The target is the allosteric (dimerisation) domain-containing protein of 2-isopropylmalate synthase LeuA, from the Terrabacteria group. The site is a face of β-strands rich in valine and histidine, bordered by loops and an arginine-bearing helix.

Target sequence: MGMMARLRVAGVRVERTPGRVAVSVNLLHNDTMLSARVERPAGESAGVQVAAEAAVEAVRKAAAPGTAFTLQRASSHLVSAGPAVVAHIVVETPRGQEHLVGSALGRGGPLEDAAVAAVVDAVDRRLAWLLRR

Starting minibinder, 73 residues: MRYVPSPEEFERQLERLVERHGRGISQEEFQRRVREMGEAYDAVADAAYSDDPGAEERYRRAYRRYREVVRRN

Folding the sequences together gives this model.
Amino acid sequence: MGMMARLRVAGVRVERTPGRVAVSVNLLHNDTMLSARVERPAGESAGVQVAAEAAVEAVRKAAAPGTAFTLQRASSHLVSAGPAVVAHIVVETPRGQEHLVGSALGRGGPLEDAAVAAVVDAVDRRLAWLLRR
Amino acid sequence: MRYVPSPEEFERQLERLVERHGRGISQEEFQRRVREMGEAYDAVADAAYSDDPGAEERYRRAYRRYREVVRRN
């Protein structure tokens, strides 16, 4: 049995300077590193949203032909055992529009890590269809 | 004409799930419920934009299930 398509978080870096938030994301897709950095003025976007945007940008670098990813929303929620992030991604494909929803648990680290994991979770079910080999 | 809830409407249903259950469920159960709602919503959209002979019945089933999932959660 051969390995199926894979997407994993390889790294998340959050940089905060006066007035700005930047998130750098590294994803590993089939042994290829996908990297992106998104920077926004502080106060315009929560770090969770900036992190999810960077993750989507990294995913776009492996997008199959005719496939476009848009982050609709990333939000954090407090559940009984701690925080969780939910990501909602809209994907335009040659066959039409698809809605992908993913989530990830905050595991005592920065919520930005959970945001990136939530994006990866959202696309995980459709890797073979949505991403290049 | 086949109605599909807007992304904003769907996101409000996710928010209601958190408000309704956020003190009483595990993170694993939350993740499962979020996945269930997302899959139900996508099934409605997929069927709504399909044009094969079975698409109308598939749409009615998907929409009924979506409403059930939303109500249950």
């Amino acid at each position: 049995m051969g390995m199926m398509a894979r997407l994993r978080v390889a790294g998340v870096r959050v940089e905060r300077t006066p007035g700005r938030v930047a998130v750098s994301v590294n994803l590993l897709h089939n042994d290829t590193m996908l990297s992106a950095r998104v920077e926004r003025p502080a106060g315009e976007s929560a770090g969770v949203q900036v992190a999810a945007e960077a993750a989507v940008e990294a995913v776009r670098k492996a997008a199959a032909p005719g496939t476009a990813f848009t982050l609709q929303r990333a939000s954090s929620h407090l559940v009984s055992a701690g925080p969780a992030v939910v990501a909602h991604i809209v994907v335009e494909t040659p066959r039409g529009q698809e809605h992908l929803v993913g989530s990830a648990l905050g595991r005592g680290g920065p919520l930005e890590d959970a945001a990136v994991a939530a994006v990866v979770d959202a696309v995980d079910r459709r890797l073979a269809w949505l991403l290049r080999r | 004409m086949r109605y599909v809830p807007s992304p904003e409407e769907f996101e409000r249903q996710l928010e209601r799930l958190v408000e309704r259950h956020g003190r009483g469920i595990s993170q694993e159960e939350f993740q499962r419920r979020v996945r269930e709602m997302g899959e139900a919503y996508d099934a409605v959209a997929d069927a709504a934009y399909s044009d094969d002979p079975g698409a109308e019945e598939r749409y009615r089933r998907a929409y009924r299930r979506y409403r059930e999932v939303v109500r249950r959660n």

All structures and effects on binding are computed, not measured. Each variant is made from the best design so far and compared with it.

F30Q/A45M, in binder helix 2, is expected to be a much weaker binder than the start. F30 rests on target V79 and A84, while A45 only grazes target H99. The variant cannot be placed reliably on the target. A polar amide probably suits this hydrophobic patch poorly, but the methionine may also contribute.

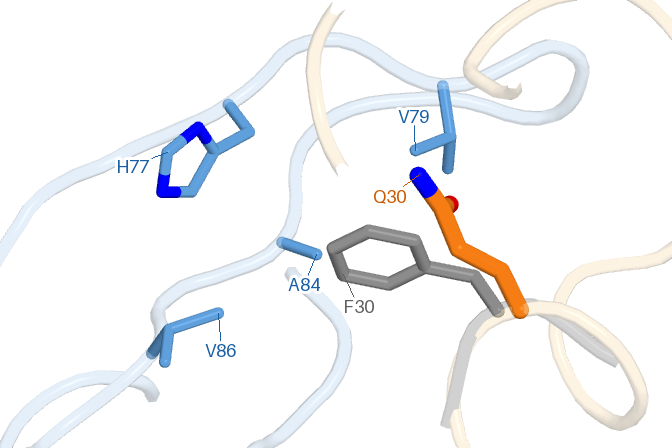
F30Q overlaid on the earlier pose by target H77, V79, A84 and V86, with the old side chain gray, the new one orange and target residues blue. In every panel, a dashed line is a polar contact in that particular model; only those that persist from model to model count as bonds in the text.

With F30L, the design is expected to be a weaker binder. Leucine lies against target S103 and L105 instead of V79 and A84, and helix 1 contacts rearrange too. Hydrophobicity alone seems insufficient here, perhaps because a branched side chain cannot cover the same surface as the flat ring.

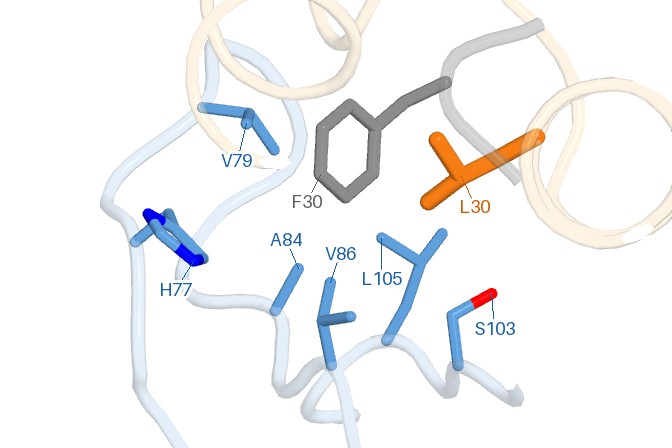
F30L with target H77, V79, A84, V86, S103 and L105.

V18Q, in helix 1, leaves predicted binding about the same. Glutamine keeps valine's packing against target H77 and adds hydrogen bonds to that residue and to the L78 backbone. These may only repay the cost of taking the amide out of water, and V18 stays.

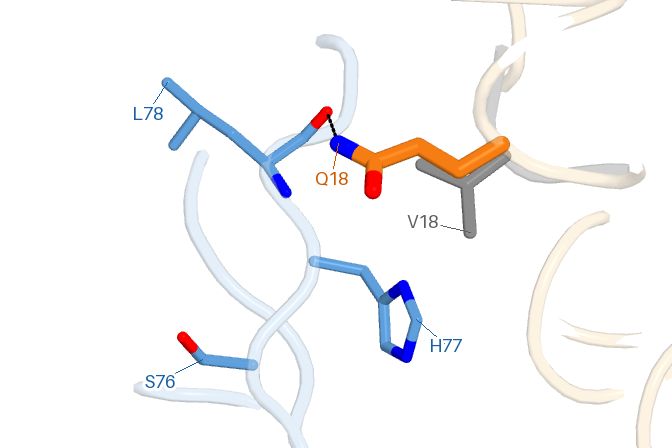
V18Q with target S76, H77 and L78.

The helix 1 pair F10Y/E11R is expected to give a much weaker binder. Originally, F10 sits against target H88 and V101, and E11 lies along target R73 and hydrogen-bonds to H88. No dependable pose emerges for the variant. Arginine could repel R73, and the tyrosine hydroxyl could be hard to bury, but their effects cannot be separated.

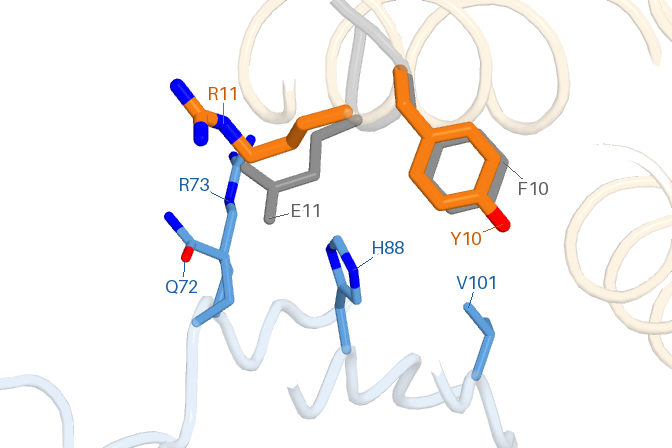
F10Y/E11R overlaid on the earlier pose by target Q72, R73, H88 and V101.

F10H alone is also expected to be a far weaker binder. Its position on the target is uncertain, so the new contacts are unknown. A polar imidazole may be a poor substitute for the phenyl ring against target H88 and V101, at least in the starting design.

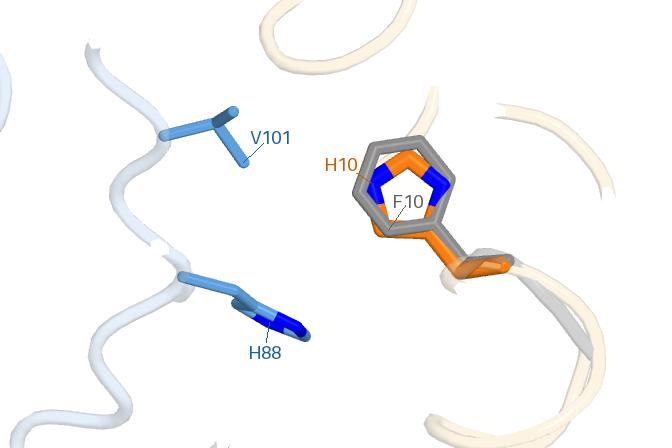
F10H overlaid on the earlier pose by target H88 and V101.

For G24Y/F30K, the expectation is a much weaker binder. G24, in the loop between helices 1 and 2, only brushes target S80, and the variant has no trustworthy bound model. Lysine would bring a charge to target V79 and A84, while losing glycine could strain the loop. Either might account for the decline.

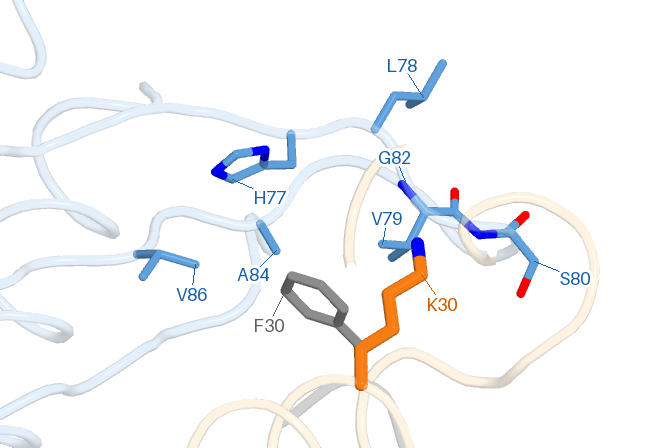
F30K overlaid on the earlier pose by target H77, V79, A84, V86 and their neighbours.

P7Y, early in helix 1, is expected to make a weaker binder. Proline touches target Q72, whereas tyrosine leans on H88, and binder F30 loses its contact with target V79. That distant loss suggests the large ring disturbs how the binder sits.

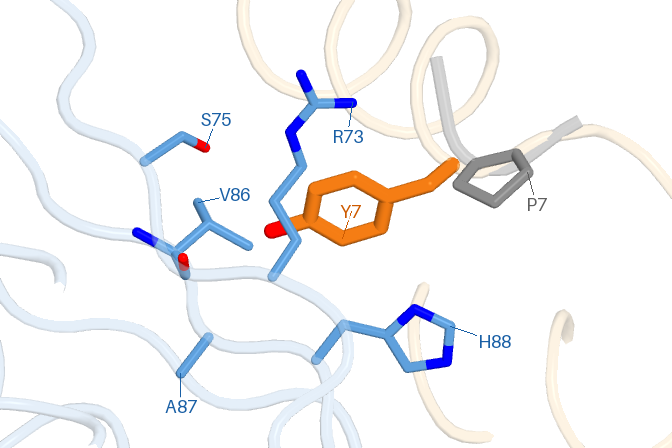
P7Y by target R73, S75, V86, A87 and H88, with the old binder overlaid on the new pose.

The loop mutation I25V is expected to give a much stronger binder and becomes the best design so far. Local contacts do not explain this: isoleucine hardly reaches target S80, and valine only skims V79 and S80. The pose shifts, however. Binder P7 moves from target Q72 onto V90 and Q97, and the backbone of binder P5 gains a hydrogen bond to target H99, while binder D42 loses its bond to the H99 backbone. Trimming the loop side chain may let the helices settle differently on the strands.

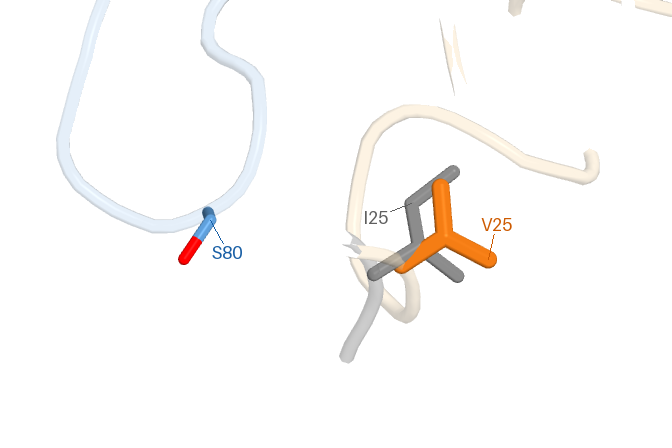
I25V with target S80.

Adding H21A/Q27P is expected to make a stronger binder, and both mutations are carried forward with I25V. Position 21, in helix 1, has no lasting target contact before or after. In helix 2, Q27 touches target V79, G82 and L105 and hydrogen-bonds to the P83 backbone. Proline gives up that bond and nestles against V79, A81 and L105, while binder V25 gains a backbone-to-backbone hydrogen bond with target S80. Proline often suits the start of a helix and may steady the adjoining loop, although helix-friendly alanine could share the credit.

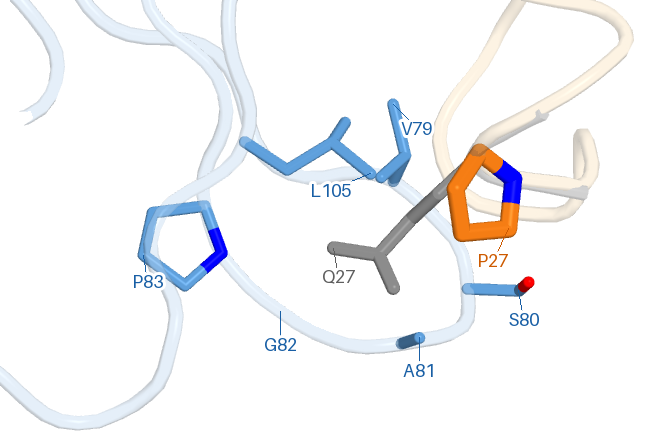
Q27P with target V79, S80, A81, G82, P83 and L105.

G38A, in helix 2, is expected to bind about as well as the best design so far. The backbone hydrogen bond to target R125 persists, the new methyl touches that arginine, and binder R35 gains a salt bridge with target D121. There appears to be room for a methyl but little reward for it, so G38 is retained.

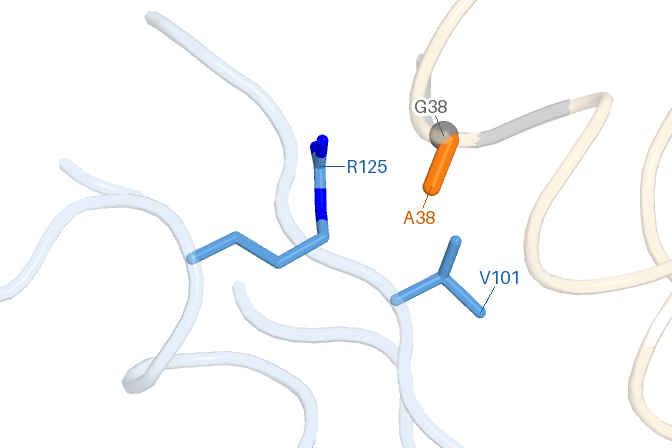
G38A with target V101 and R125.

Predicted binding is essentially unchanged by V18E/Q31T, which is not kept. E18 preserves the packing on target H77 and V86, adding a hydrogen bond to H77 and a salt bridge with R73. Binder E15 loses its own bridge to R73, so one glutamate may simply replace the other. In helix 2, T31 still touches target L105 but lacks glutamine's hydrogen bond to the S103 backbone.

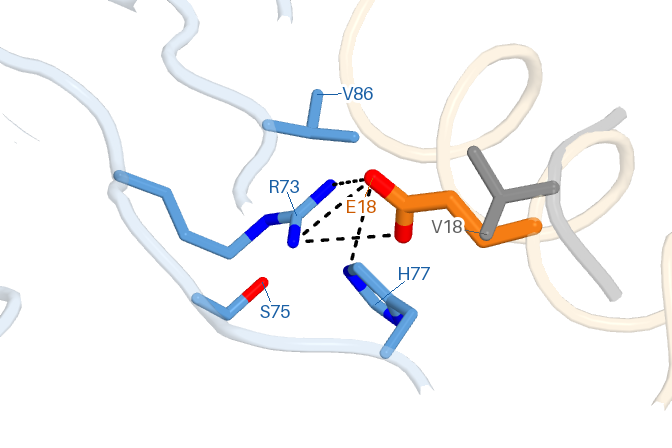
V18E with target R73, S75, H77 and V86.

F10T/E11H is expected to be a comparable binder and is also set aside. Threonine keeps the contacts with target H88 and H99 but not V101, which binder Y41 now touches. H11 still lies against target R73, without glutamate's salt bridge or its hydrogen bond to H88. A ring at position 10 thus seems dispensable in this setting. The contrast with F10H could reflect the shifted pose, the accompanying mutation or compensation by Y41.

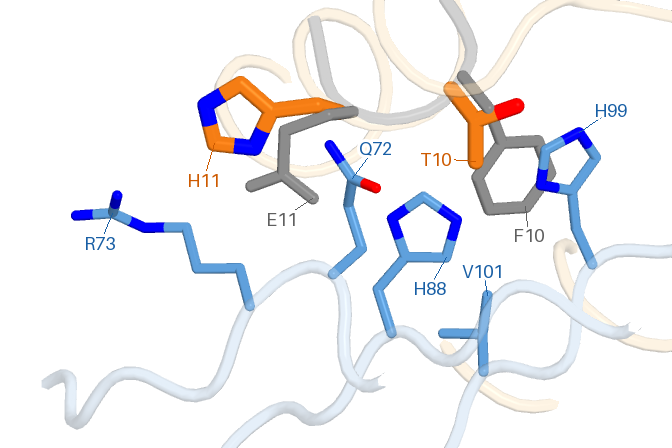
F10T/E11H with target Q72, R73, H88, H99 and V101.

P7W is expected to be a much weaker binder. Proline fits against target V90, Q97 and H99, whereas tryptophan spreads over Q72, H88, V90 and H99 and hydrogen-bonds to H99. Meanwhile, binder P5 and F10 lose their contacts with target H99, and binder L14 leaves target V86. As with P7Y, a bulky ring seems to make its own contacts at the expense of the surrounding fit.

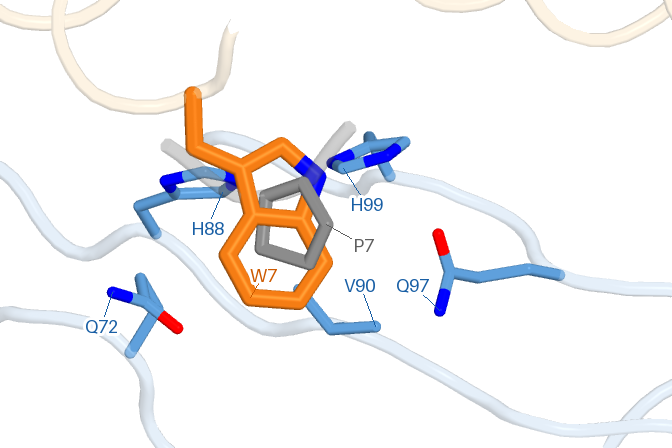
P7W with target Q72, H88, V90, Q97 and H99.

S26A makes no appreciable difference to predicted binding and is not adopted. Serine and alanine at this loop position both make only glancing contact with target S80, which suggests the hydroxyl contributes little.

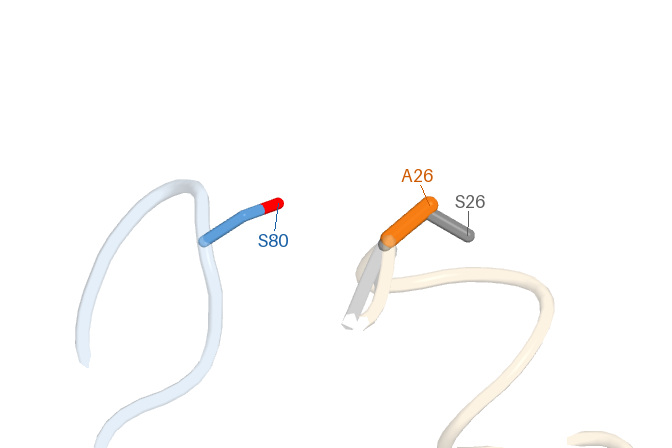
S26A with target S80.

In helix 2, Q31E/V34T is expected to yield a far weaker binder. Q31 hydrogen-bonds to the target S103 backbone and rests on L105, but glutamate scarcely reaches either. V34 covers target V101, G102 and S103, and threonine exchanges that packing for a hydrogen bond to S103. Binder P27 also loses target V79. Unlike glutamine, glutamate cannot donate a side-chain hydrogen bond, and threonine puts a hydroxyl where a methyl was. Either could matter, though the variant containing Q31T loses the same backbone bond without a net penalty.

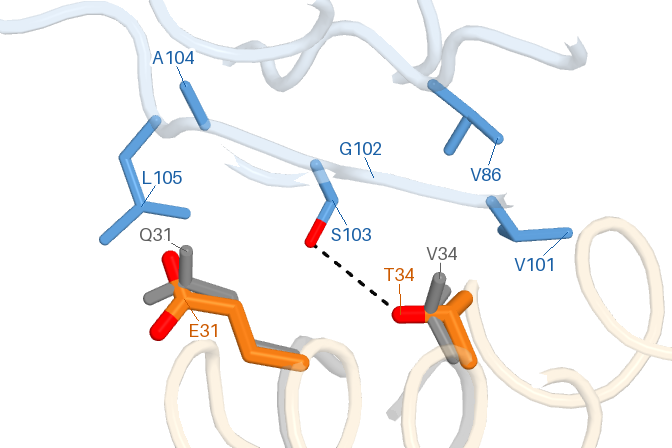
Q31E/V34T with target V86, V101, G102, S103, A104 and L105.

With V18L, binding is expected to stay level. Leucine touches target H77 and V86 just as valine does, so the extra carbon seems to add nothing. V18 remains, at a position that accommodates nonpolar, polar and acidic replacements.

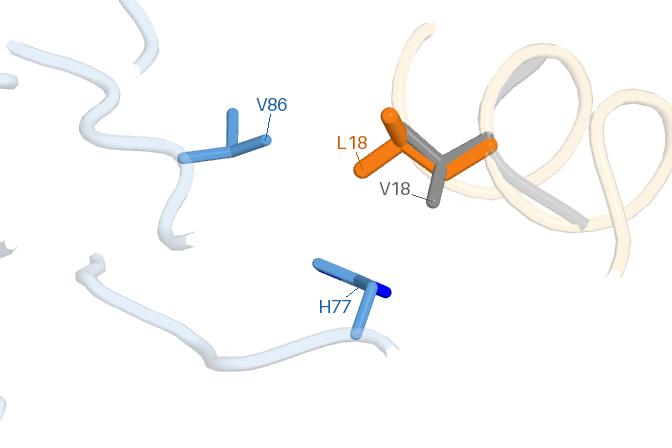
V18L with target H77 and V86.

L14W/R23V is expected to be a much weaker binder. In helix 1, L14 fits among target V86, H88 and V101. Tryptophan loses H88, and binder E11 loses its hydrogen bond to that histidine. In the loop, R23 has no regular partner, whereas valine meets target L78 and pairs its backbone with S80. Binder P27 also parts from target V79. Crowding by the indole is a plausible cause, but a rearranged loop cannot be excluded.

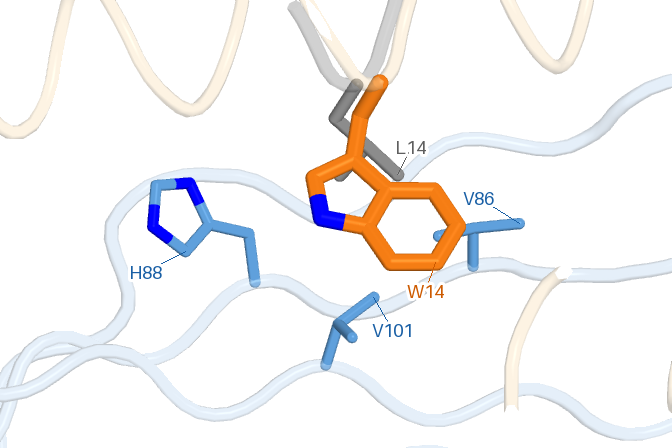
L14W with target V86, H88 and V101.

The best design overall carries H21A/I25V/Q27P. It is expected to be a much stronger binder than the start, and its interface is modelled with confidence.

Final sequence: MRYVPSPEEFERQLERLVERAGRGVSPEEFQRRVREMGEAYDAVADAAYSDDPGAEERYRRAYRRYREVVRRN

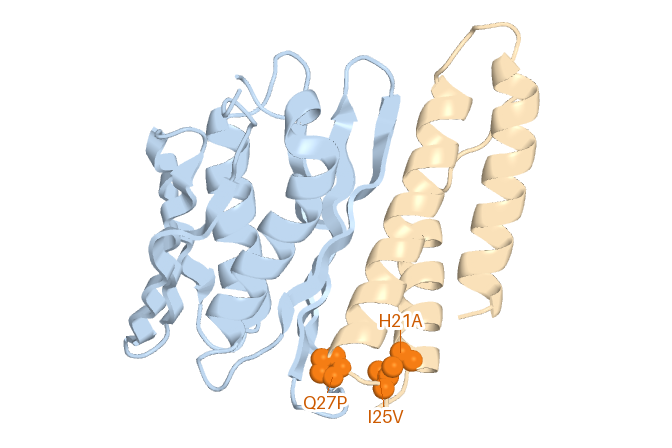
The final complex, with the target pale blue, the binder pale orange and the side chains that differ from the start as orange spheres.

The predictions favor a binder that lays closely fitting nonpolar side chains across the target's strands. Binder L14 covers target V86, H88 and V101, binder V34 covers V101 to S103, and the ring of binder F30 spans H77, V79, A84 and V86. Compact residues are favored at the ends of this patch: proline at position 7, valine at 25, and proline at 27, tested only together with alanine at 21. Backbone hydrogen bonds tie binder P5 to target H99 and binder V25 to target S80.

Around this core, binder E11 and E15 pair with target R73, and binder D42 and D46 meet target R125, R126 and R95. Binder Y41 and Y49 lie along target R95 to H99, although these tyrosines and aspartates are untested. Binder positions 18, 26 and 38 tolerate the changes tried without benefit, and position 10 appears to depend on context. The predictions argue against large aromatics at position 7 and against replacing F30. Paired mutations also cast doubt on extra bulk at 14, a negative charge at 31 and a polar residue at 34. Preserving the overall fit is favored over adding hydrogen bonds for their own sake.